Researcher: The target is tRNA (guanine-N(7)-)-methyltransferase from a Gammaproteobacteria bacterium.

Target sequence: MMQPKKRPKFYKSFRARNIDGVISDTSKYLEKTKIILDKKININVEIGFGNGESVIYMADKNKIENYVAIESYTRGISKIINTINKKRINNIFPLYGDAIDYFESFFQTNTINKIFIFFPDPWPKKKHRKRRLINEYSIQLLFDKLKKNGILQFSTDNMDYAYSVKKLFSQYLNKKIEFSSHRGFRPITKYERKSLSSNSLIFDLIVNN

Starting minibinder: RRSFRRRLREMSDEARSLLNSSNNPADRAAARILLRILAAAMNDDDDDDDDDDDDDYRRRRRRRRR

Modelled complex:
Amino acid sequence: MMQPKKRPKFYKSFRARNIDGVISDTSKYLEKTKIILDKKININVEIGFGNGESVIYMADKNKIENYVAIESYTRGISKIINTINKKRINNIFPLYGDAIDYFESFFQTNTINKIFIFFPDPWPKKKHRKRRLINEYSIQLLFDKLKKNGILQFSTDNMDYAYSVKKLFSQYLNKKIEFSSHRGFRPITKYERKSLSSNSLIFDLIVNN
Amino acid sequence: RRSFRRRLREMSDEARSLLNSSNNPADRAAARILLRILAAAMNDDDDDDDDDDDDDYRRRRRRRRR
């Protein structure tokens, strides 16, 4: 099916308290991220990190790797920055905003080592499906910025979204894509523990560029 | 709210200055992204194609799944 390619619609309120502080912090971490990229140092990116549990775990497990963490939820940004300061974490670079903006213009082709998308909003209502992060448009951006042989992992507990993304990956990569039998890079988080206790299946898609 | 808008305006001026003075593509991209965020924060507008009447599903889901 050939639909007109449209970027995912960014839906959020900018009325959150302390948005000016969040923007100021983002400016500082953008500068740090630019320096890393200018030096050709490898980065990983997590899109939609929520409260930061997964990216904090991964960064702690892999202290020599750098994690750019993008989120449009201002409380999540504030929370991860507080944790970074308290624990003196030096390999997480939180950025506020629409991840698509960063992938369109800030990240360069063939530069990101791994991309992680864990439990993005599935927007189950038909009229909200345009808000889904992964679609025909965004998949091109993600793979363009991912290194050759770089890894993308998408994980969801929403079956419709999982099958939609599986189809998009298969079409883009021109090969048969299957759900992973293993969790891959996804750490066990509070979100996942709640999902498992409700007997929900988790669908993992782990693909190479 | 007036101090809040002044701070956003000051940040916008800084981002515009960077955009006008730097030939570095990463600087220019960063400035444009910050300006987009700042403009949205100043206007406090939502994209309301047909979703004004629904809840803030994404925000609620994240808050409930701590």

Modeller: Every structure and binding outcome here is a prediction from a modelled interface, not a measurement.

Researcher: The first mutant is A30F/L34N/D50W/R63I. Binder Ala30 packs on target Leu30 and Phe106, and binder Leu34 on target Ser27 and Leu30. Asp50 and Arg63 have no steady partners.

Modeller: It is far less likely to bind, by the model, so the start remains the best design so far. No reliable pose emerges. Phenylalanine may crowd a snug site, or asparagine may spoil a nonpolar contact.

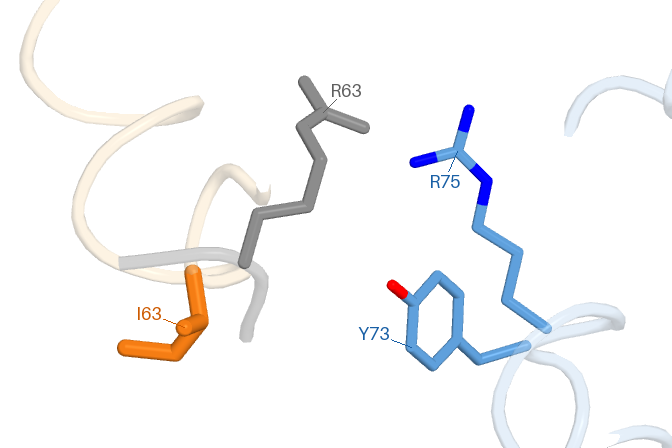
R63I laid onto the earlier pose near target Tyr73 and Arg75, with the old side chain gray, the new one orange and target residues blue. Here and below, any dashes link polar atoms that lie close in one sampled model; only those that persist from model to model count as bonds in the text.

Researcher: What about I37D/D54E? Ile37 sits against target Phe14, Ile23 and Tyr96, while Asp54 forms a salt bridge with target Lys125.

Modeller: This is expected to hurt badly and is dropped. The binder cannot be placed with confidence. Glutamate keeps the charge at 54, so the likelier cause is aspartate at 37, a charge pressed into a hydrophobic patch.

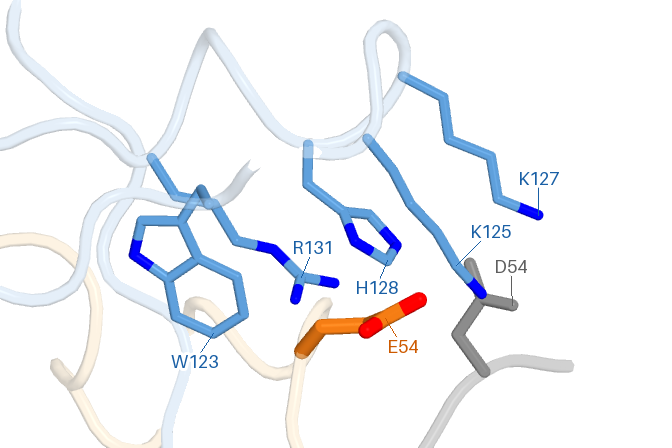
D54E laid onto the earlier pose near target Lys125, Lys127 and Arg131.

Researcher: In A26F/R63E, Ala26 starts out touching target Lys34 and Phe106, and Arg63 has no regular contact.

Modeller: The pair is expected to help, and this becomes the best design so far. Phe26 keeps those neighbours and reaches target Leu37, Asp38 and Gln108, while Glu63 pairs with target Lys79. The pose shifts: binder Asn24 gains a hydrogen bond to target Asp38, and binder Asp44 loses its salt bridge to target Arg15. Covering more surface at 26 plausibly helps, though either edit could contribute.

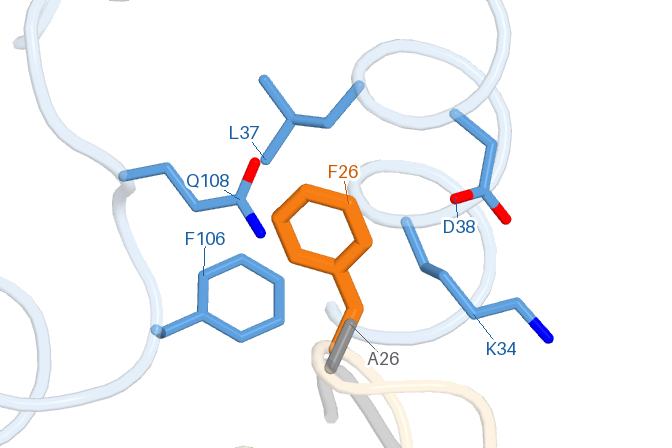
A26F with target Lys34, Leu37, Asp38, Phe106 and Gln108.

Researcher: From that design, D56A/R59Y? Asp56 lacks a steady partner. Arg59 lies on target Tyr73, near the like charge of target Arg75.

Modeller: The predicted outcome is about the same, so neither is kept. In a shifted pose, Ala56 meets target Trp123 and Tyr59 meets target Pro122, with no evident benefit.

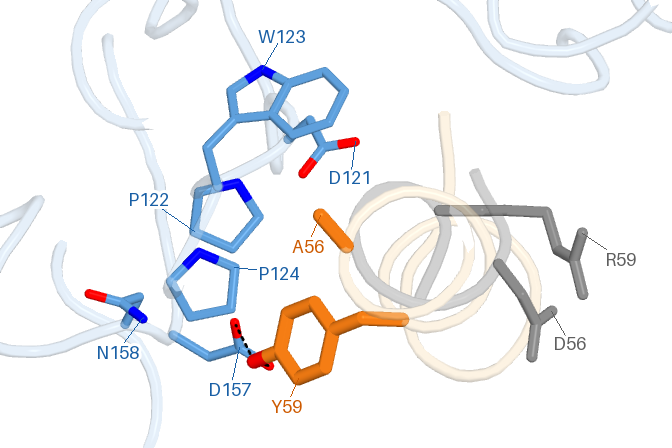
R59Y and D56A near target Pro122 and Trp123, with the old binder laid onto the new pose.

Researcher: And F26L/R58E? Phe26 covers the target patch around Leu37 and Phe106. Arg58 hydrogen-bonds to target Ser13 and rests on Trp123.

Modeller: Little change is expected, and the best design so far stands. The pose moves, but Leu26 holds the patch apart from Asp38, suggesting that a ring is unnecessary. Glu58 still touches target Trp123, though it sits near the like-charged Asp121.

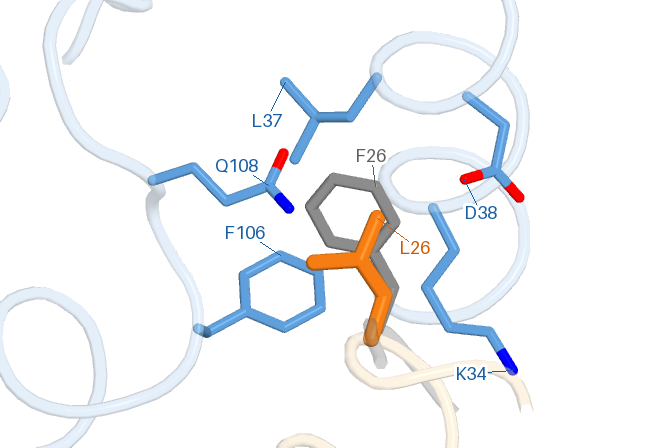
F26L with target Lys34, Leu37, Asp38, Phe106 and Gln108.

Researcher: Take L8Y/R59Y. Leu8, in the binder's first helix, packs on target Asp20, and Arg59 on target Tyr73.

Modeller: By the model, binding is much less likely, so both are discarded. Tyr8 touches target Ile19 and Asp20, and Tyr59 finds no steady partner. As the pose shifts, binder Phe4 loses Ile19 and Asp20, and binder Ala30 loses target Phe106. R59Y was tolerated earlier, so I suspect that the bulky Tyr8 displaces the helix.

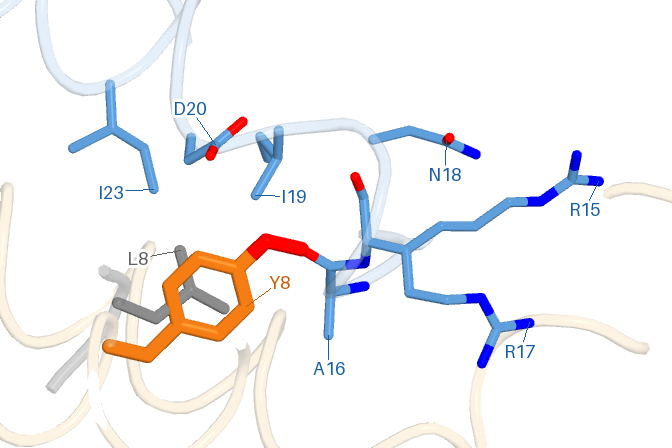
L8Y near target Ile19, Asp20 and Ile23.

Researcher: D48G/E63R changes two acids that form salt bridges: Asp48 with target Arg15, and Glu63 with target Lys79.

Modeller: It makes no real predicted difference and is not adopted. The pose shifts, Gly48 has no steady contact, and Arg63 only grazes target Tyr191. Both bridges look dispensable, which points toward position 26 as the source of the earlier gain.

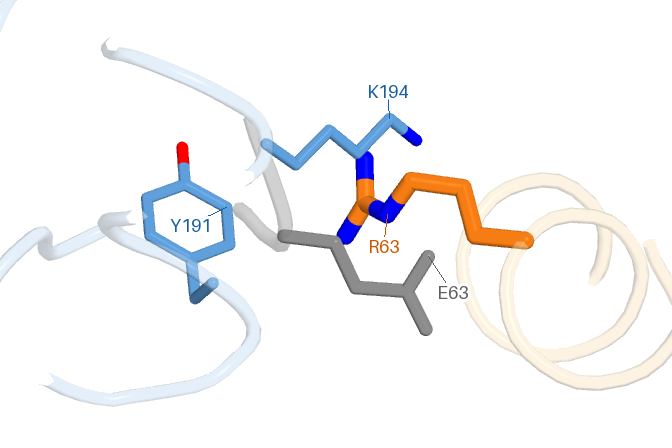
E63R near target Tyr191 and Lys194, with the old binder laid onto the new pose.

Researcher: How does D55F/R65Y fare? Asp55 touches target Phe14, and Arg65 touches target Phe119.

Modeller: About as well, by the model, so nothing carries forward. Phe55 makes no lasting contact. Tyr65 packs on target Gly50 and Phe119 and hydrogen-bonds to the backbone of Phe118 and Phe119, a gain perhaps offset by the loss at 55.

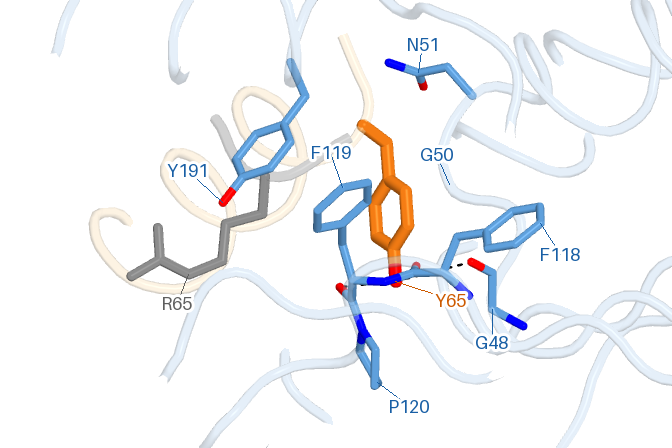
R65Y near target Gly50, Phe118 and Phe119, with the old binder laid onto the new pose.

Researcher: Consider D48G/D54S/R58Y/E63R. Asp48 and Glu63 bridge to target Arg15 and Lys79, Asp54 brushes target Ser13, and Arg58 contacts target Ser13 and Trp123.

Modeller: Predicted binding is essentially unchanged, and these are left behind. In the shifted pose, Tyr58 packs on target Tyr11 while the other new residues have no steady partners. The binder's charged tail seems able to trade contacts at little cost.

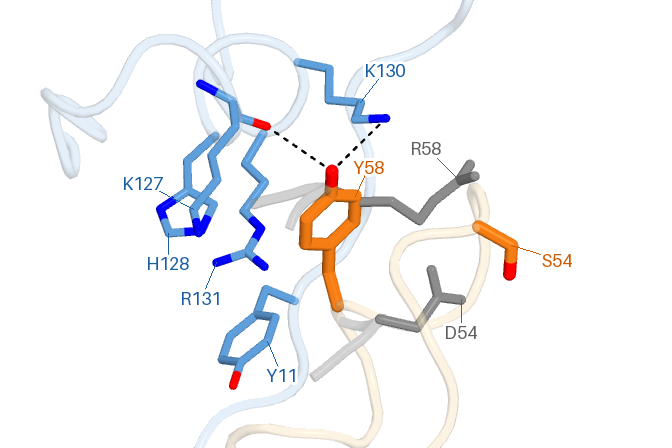
R58Y and D54S near target Tyr11 and Lys127, with the old binder laid onto the new pose.

Researcher: What of F4K/A41L/D49E/D52Y? Phe4 packs on target Ile19 and Asp20, and Ala41 also meets Ile19. Asp49 and Asp52 lack steady contacts.

Modeller: These are expected to hurt greatly and are rejected. No dependable pose is found. Lysine may cover Ile19 poorly, or leucine may be too large at 41, but the effects cannot be separated.

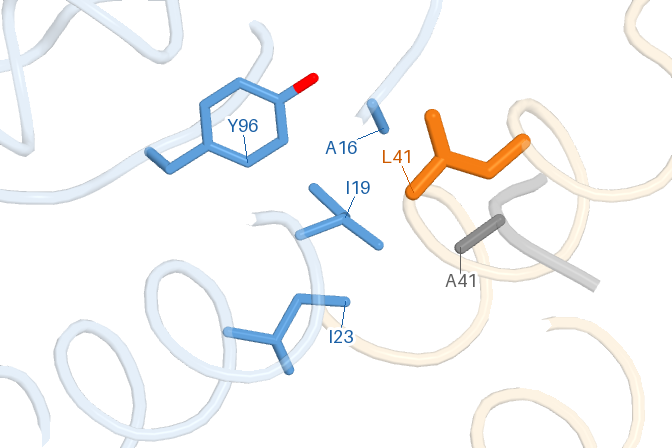
A41L near target Ala16, Ile19, Ile23 and Tyr96.

Researcher: Now F4L/F26L/D54S/R59Y. On the target, Phe4 touches Ile19 and Asp20, Phe26 covers the Leu37 patch, Asp54 grazes Ser13, and Arg59 rests on Tyr73.

Modeller: This mutant is more likely to bind, by the model, and becomes the best design so far. Leu4 keeps its partners, Leu26 keeps all but Asp38, and Ser54 and Tyr59 have no steady ones. Binder Met11 gains target Ser24, while binder Ala41 loses target Ile19. The other edits appeared in neutral mutants, so Leu4 may seat the first helix better, but it is not isolated and the contacts explain little.

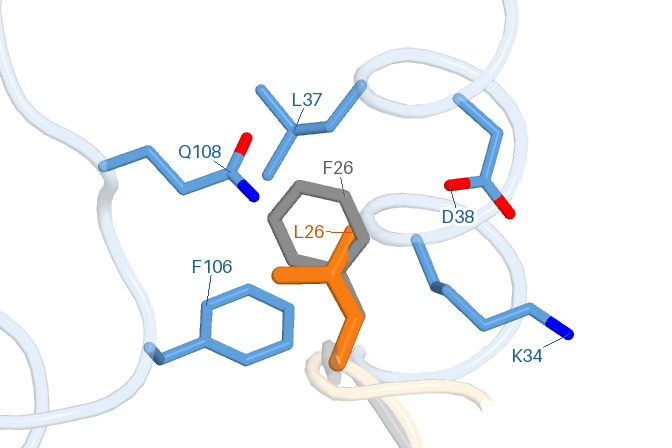
F26L with target Lys34, Leu37, Asp38, Phe106 and Gln108.

Researcher: Building on that, L4Y/L38A/D45T/D46M? Leu4 packs on target Ile19 and Asp20, and Leu38 on target Ile23. Asp45 skims target Lys12, and Asp46 skims Tyr11, Lys12 and Phe14.

Modeller: A large loss is expected, so the best design so far stays. Tyr4 keeps its partners and adds a hydrogen bond to the Ile19 backbone, but the other new residues have no steady contacts. The pose shifts, and binder Leu8 and Met11 lose target Asp20. Alanine is probably too short to cover Ile23, and tyrosine may also nudge the first helix.

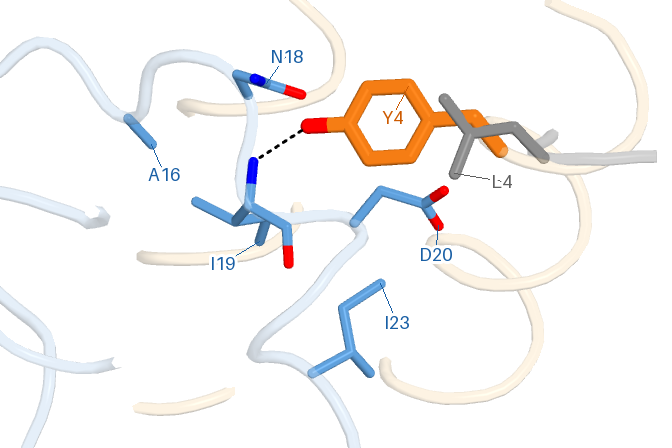
L4Y near target Ile19, Asp20 and Ile23.

Researcher: Then L4T/L26F/D27E/I37D. Leu4 and Leu26 occupy the target's Ile19 and Leu37 patches. Asp27 bridges to target Lys34 near Glu31, and Ile37 packs on target Ile23 and Tyr96.

Modeller: The model makes this far less likely to bind, and it is set aside. It yields no trustworthy pose, as with the earlier mutant carrying I37D. Phe26 was accommodated before, so charge at 37 is the main suspect, though threonine may also weaken packing at 4.

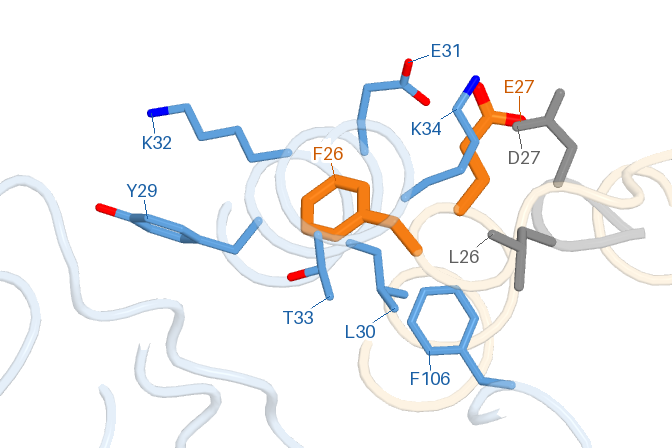
L26F and D27E laid onto the earlier pose near target Glu31, Lys34 and Phe106.

Researcher: And I33R/R36G/D47Q/E63D? Ile33 packs on target Asp101 and Tyr102, and Arg36 forms a salt bridge with Asp101. Asp47 and Glu63 have no steady partners here.

Modeller: The set is expected to hurt severely and is not kept. The binder has no credible placement. Arginine may fit poorly against Tyr102, while glycine removes the salt bridge and could loosen the second helix.

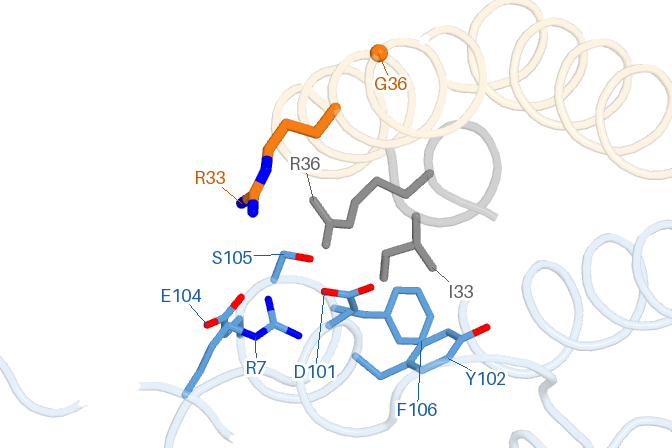
I33R and R36G laid onto the earlier pose near target Asp101, Tyr102 and Phe106.

Researcher: What happens with A30H/D53S/R62Y/R66L? On the target, Ala30 sits against Leu30 and Phe106, Asp53 bridges to Lys125, Arg62 packs on Tyr73, and Arg66 lightly touches residues around Asn51.

Modeller: Binding becomes much less likely, by the model, so this is dropped. His30 hydrogen-bonds to target Ser27 and packs on Leu30 and Glu31, leaving Phe106. Ser53 loses the bridge, Tyr62 meets target Asp121, and Leu66 remains marginal. In the shifted pose, binder Asn24 loses target Asp38, and binder Leu26 loses target Leu37 and Gln108. As with A30F, a large residue at 30 may push the helix away.

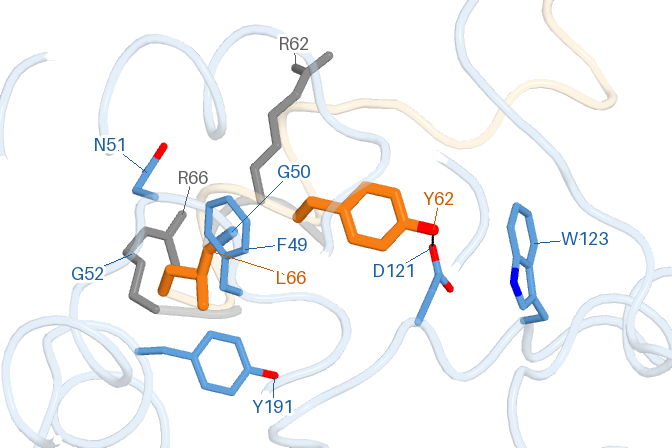
R66L and R62Y near target Asn51, Asp121 and Trp123.

Researcher: For D46W/R65K, Asp46 only brushes target Tyr11, Lys12 and Phe14, and Arg65 brushes target Asn51, Phe119 and Pro120.

Modeller: The prediction hardly moves, and neither is retained. The pose shifts, and neither new residue holds a contact. There was probably little to lose.

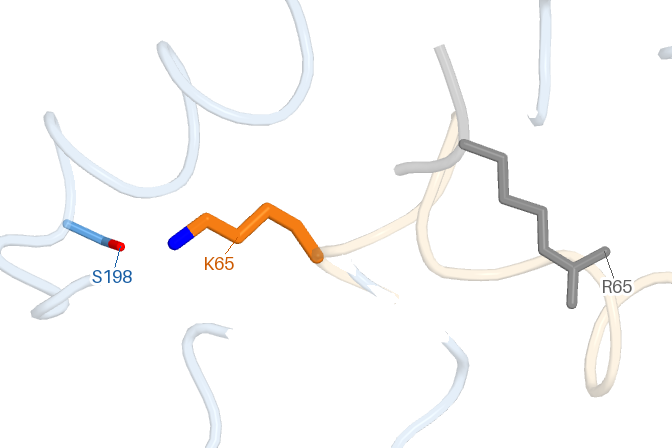
R65K near target Ser198, with the old binder laid onto the new pose.

Researcher: How about D27E/Y57E? Asp27 bridges to target Lys34 close to Glu31, and Tyr57 packs on target Asp121, Pro122 and Trp123.

Modeller: No appreciable change is expected, so these are not taken up. Glu27 touches Lys34 without the bridge and stays near Glu31, while Glu57 loses its partners. The pose shifts and binder Tyr59 picks up target Phe14 and Tyr73, which may compensate.

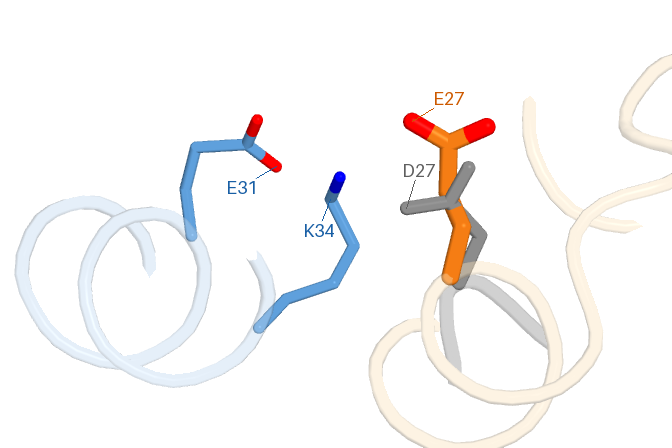
D27E with target Glu31 and Lys34.

Researcher: Which design is best overall, and what does this target want?

Modeller: The best carries F4L/A26L/D54S/R59Y/R63E relative to the start. It is far more likely to bind, by the model, and its predicted interface is confident.

Final sequence: RRSLRRRLREMSDEARSLLNSSNNPLDRAAARILLRILAAAMNDDDDDDDDDDSDDYRYRRRERRR

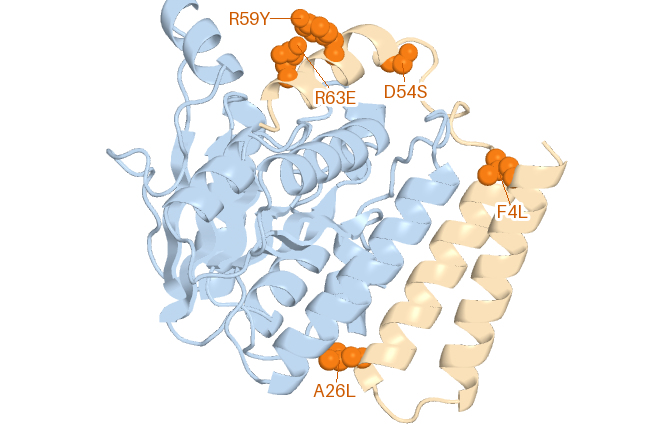
The final complex, with the target pale blue, the binder pale orange and side chains that differ from the start as orange spheres.

Modeller: The predictions favor nonpolar packing by the binder's first two helices, although every mutant combines edits, so individual roles are inferred. Leu4, Leu8 and Met11 cover the target stretch from Ile19 to Ser24, with binder Arg7 bridging to Asp20. Position 26 suits leucine or phenylalanine, large enough to reach target Leu37 and Gln108, while position 30 appears to need a small residue against target Leu30 and Phe106.

The predictions also favor keeping binder Ile33, Leu34, Ile37 and Leu38 hydrophobic against target Tyr102, Leu30, Tyr96 and Ile23, and keeping binder Arg36 paired with target Asp101. They disfavor mutants with charge at 4, 33 or 37, rings at 8 or 30, or shortened side chains at 34, 36 or 38. The charged tail tolerates many edits, but extra contacts there bring no clear predicted gain.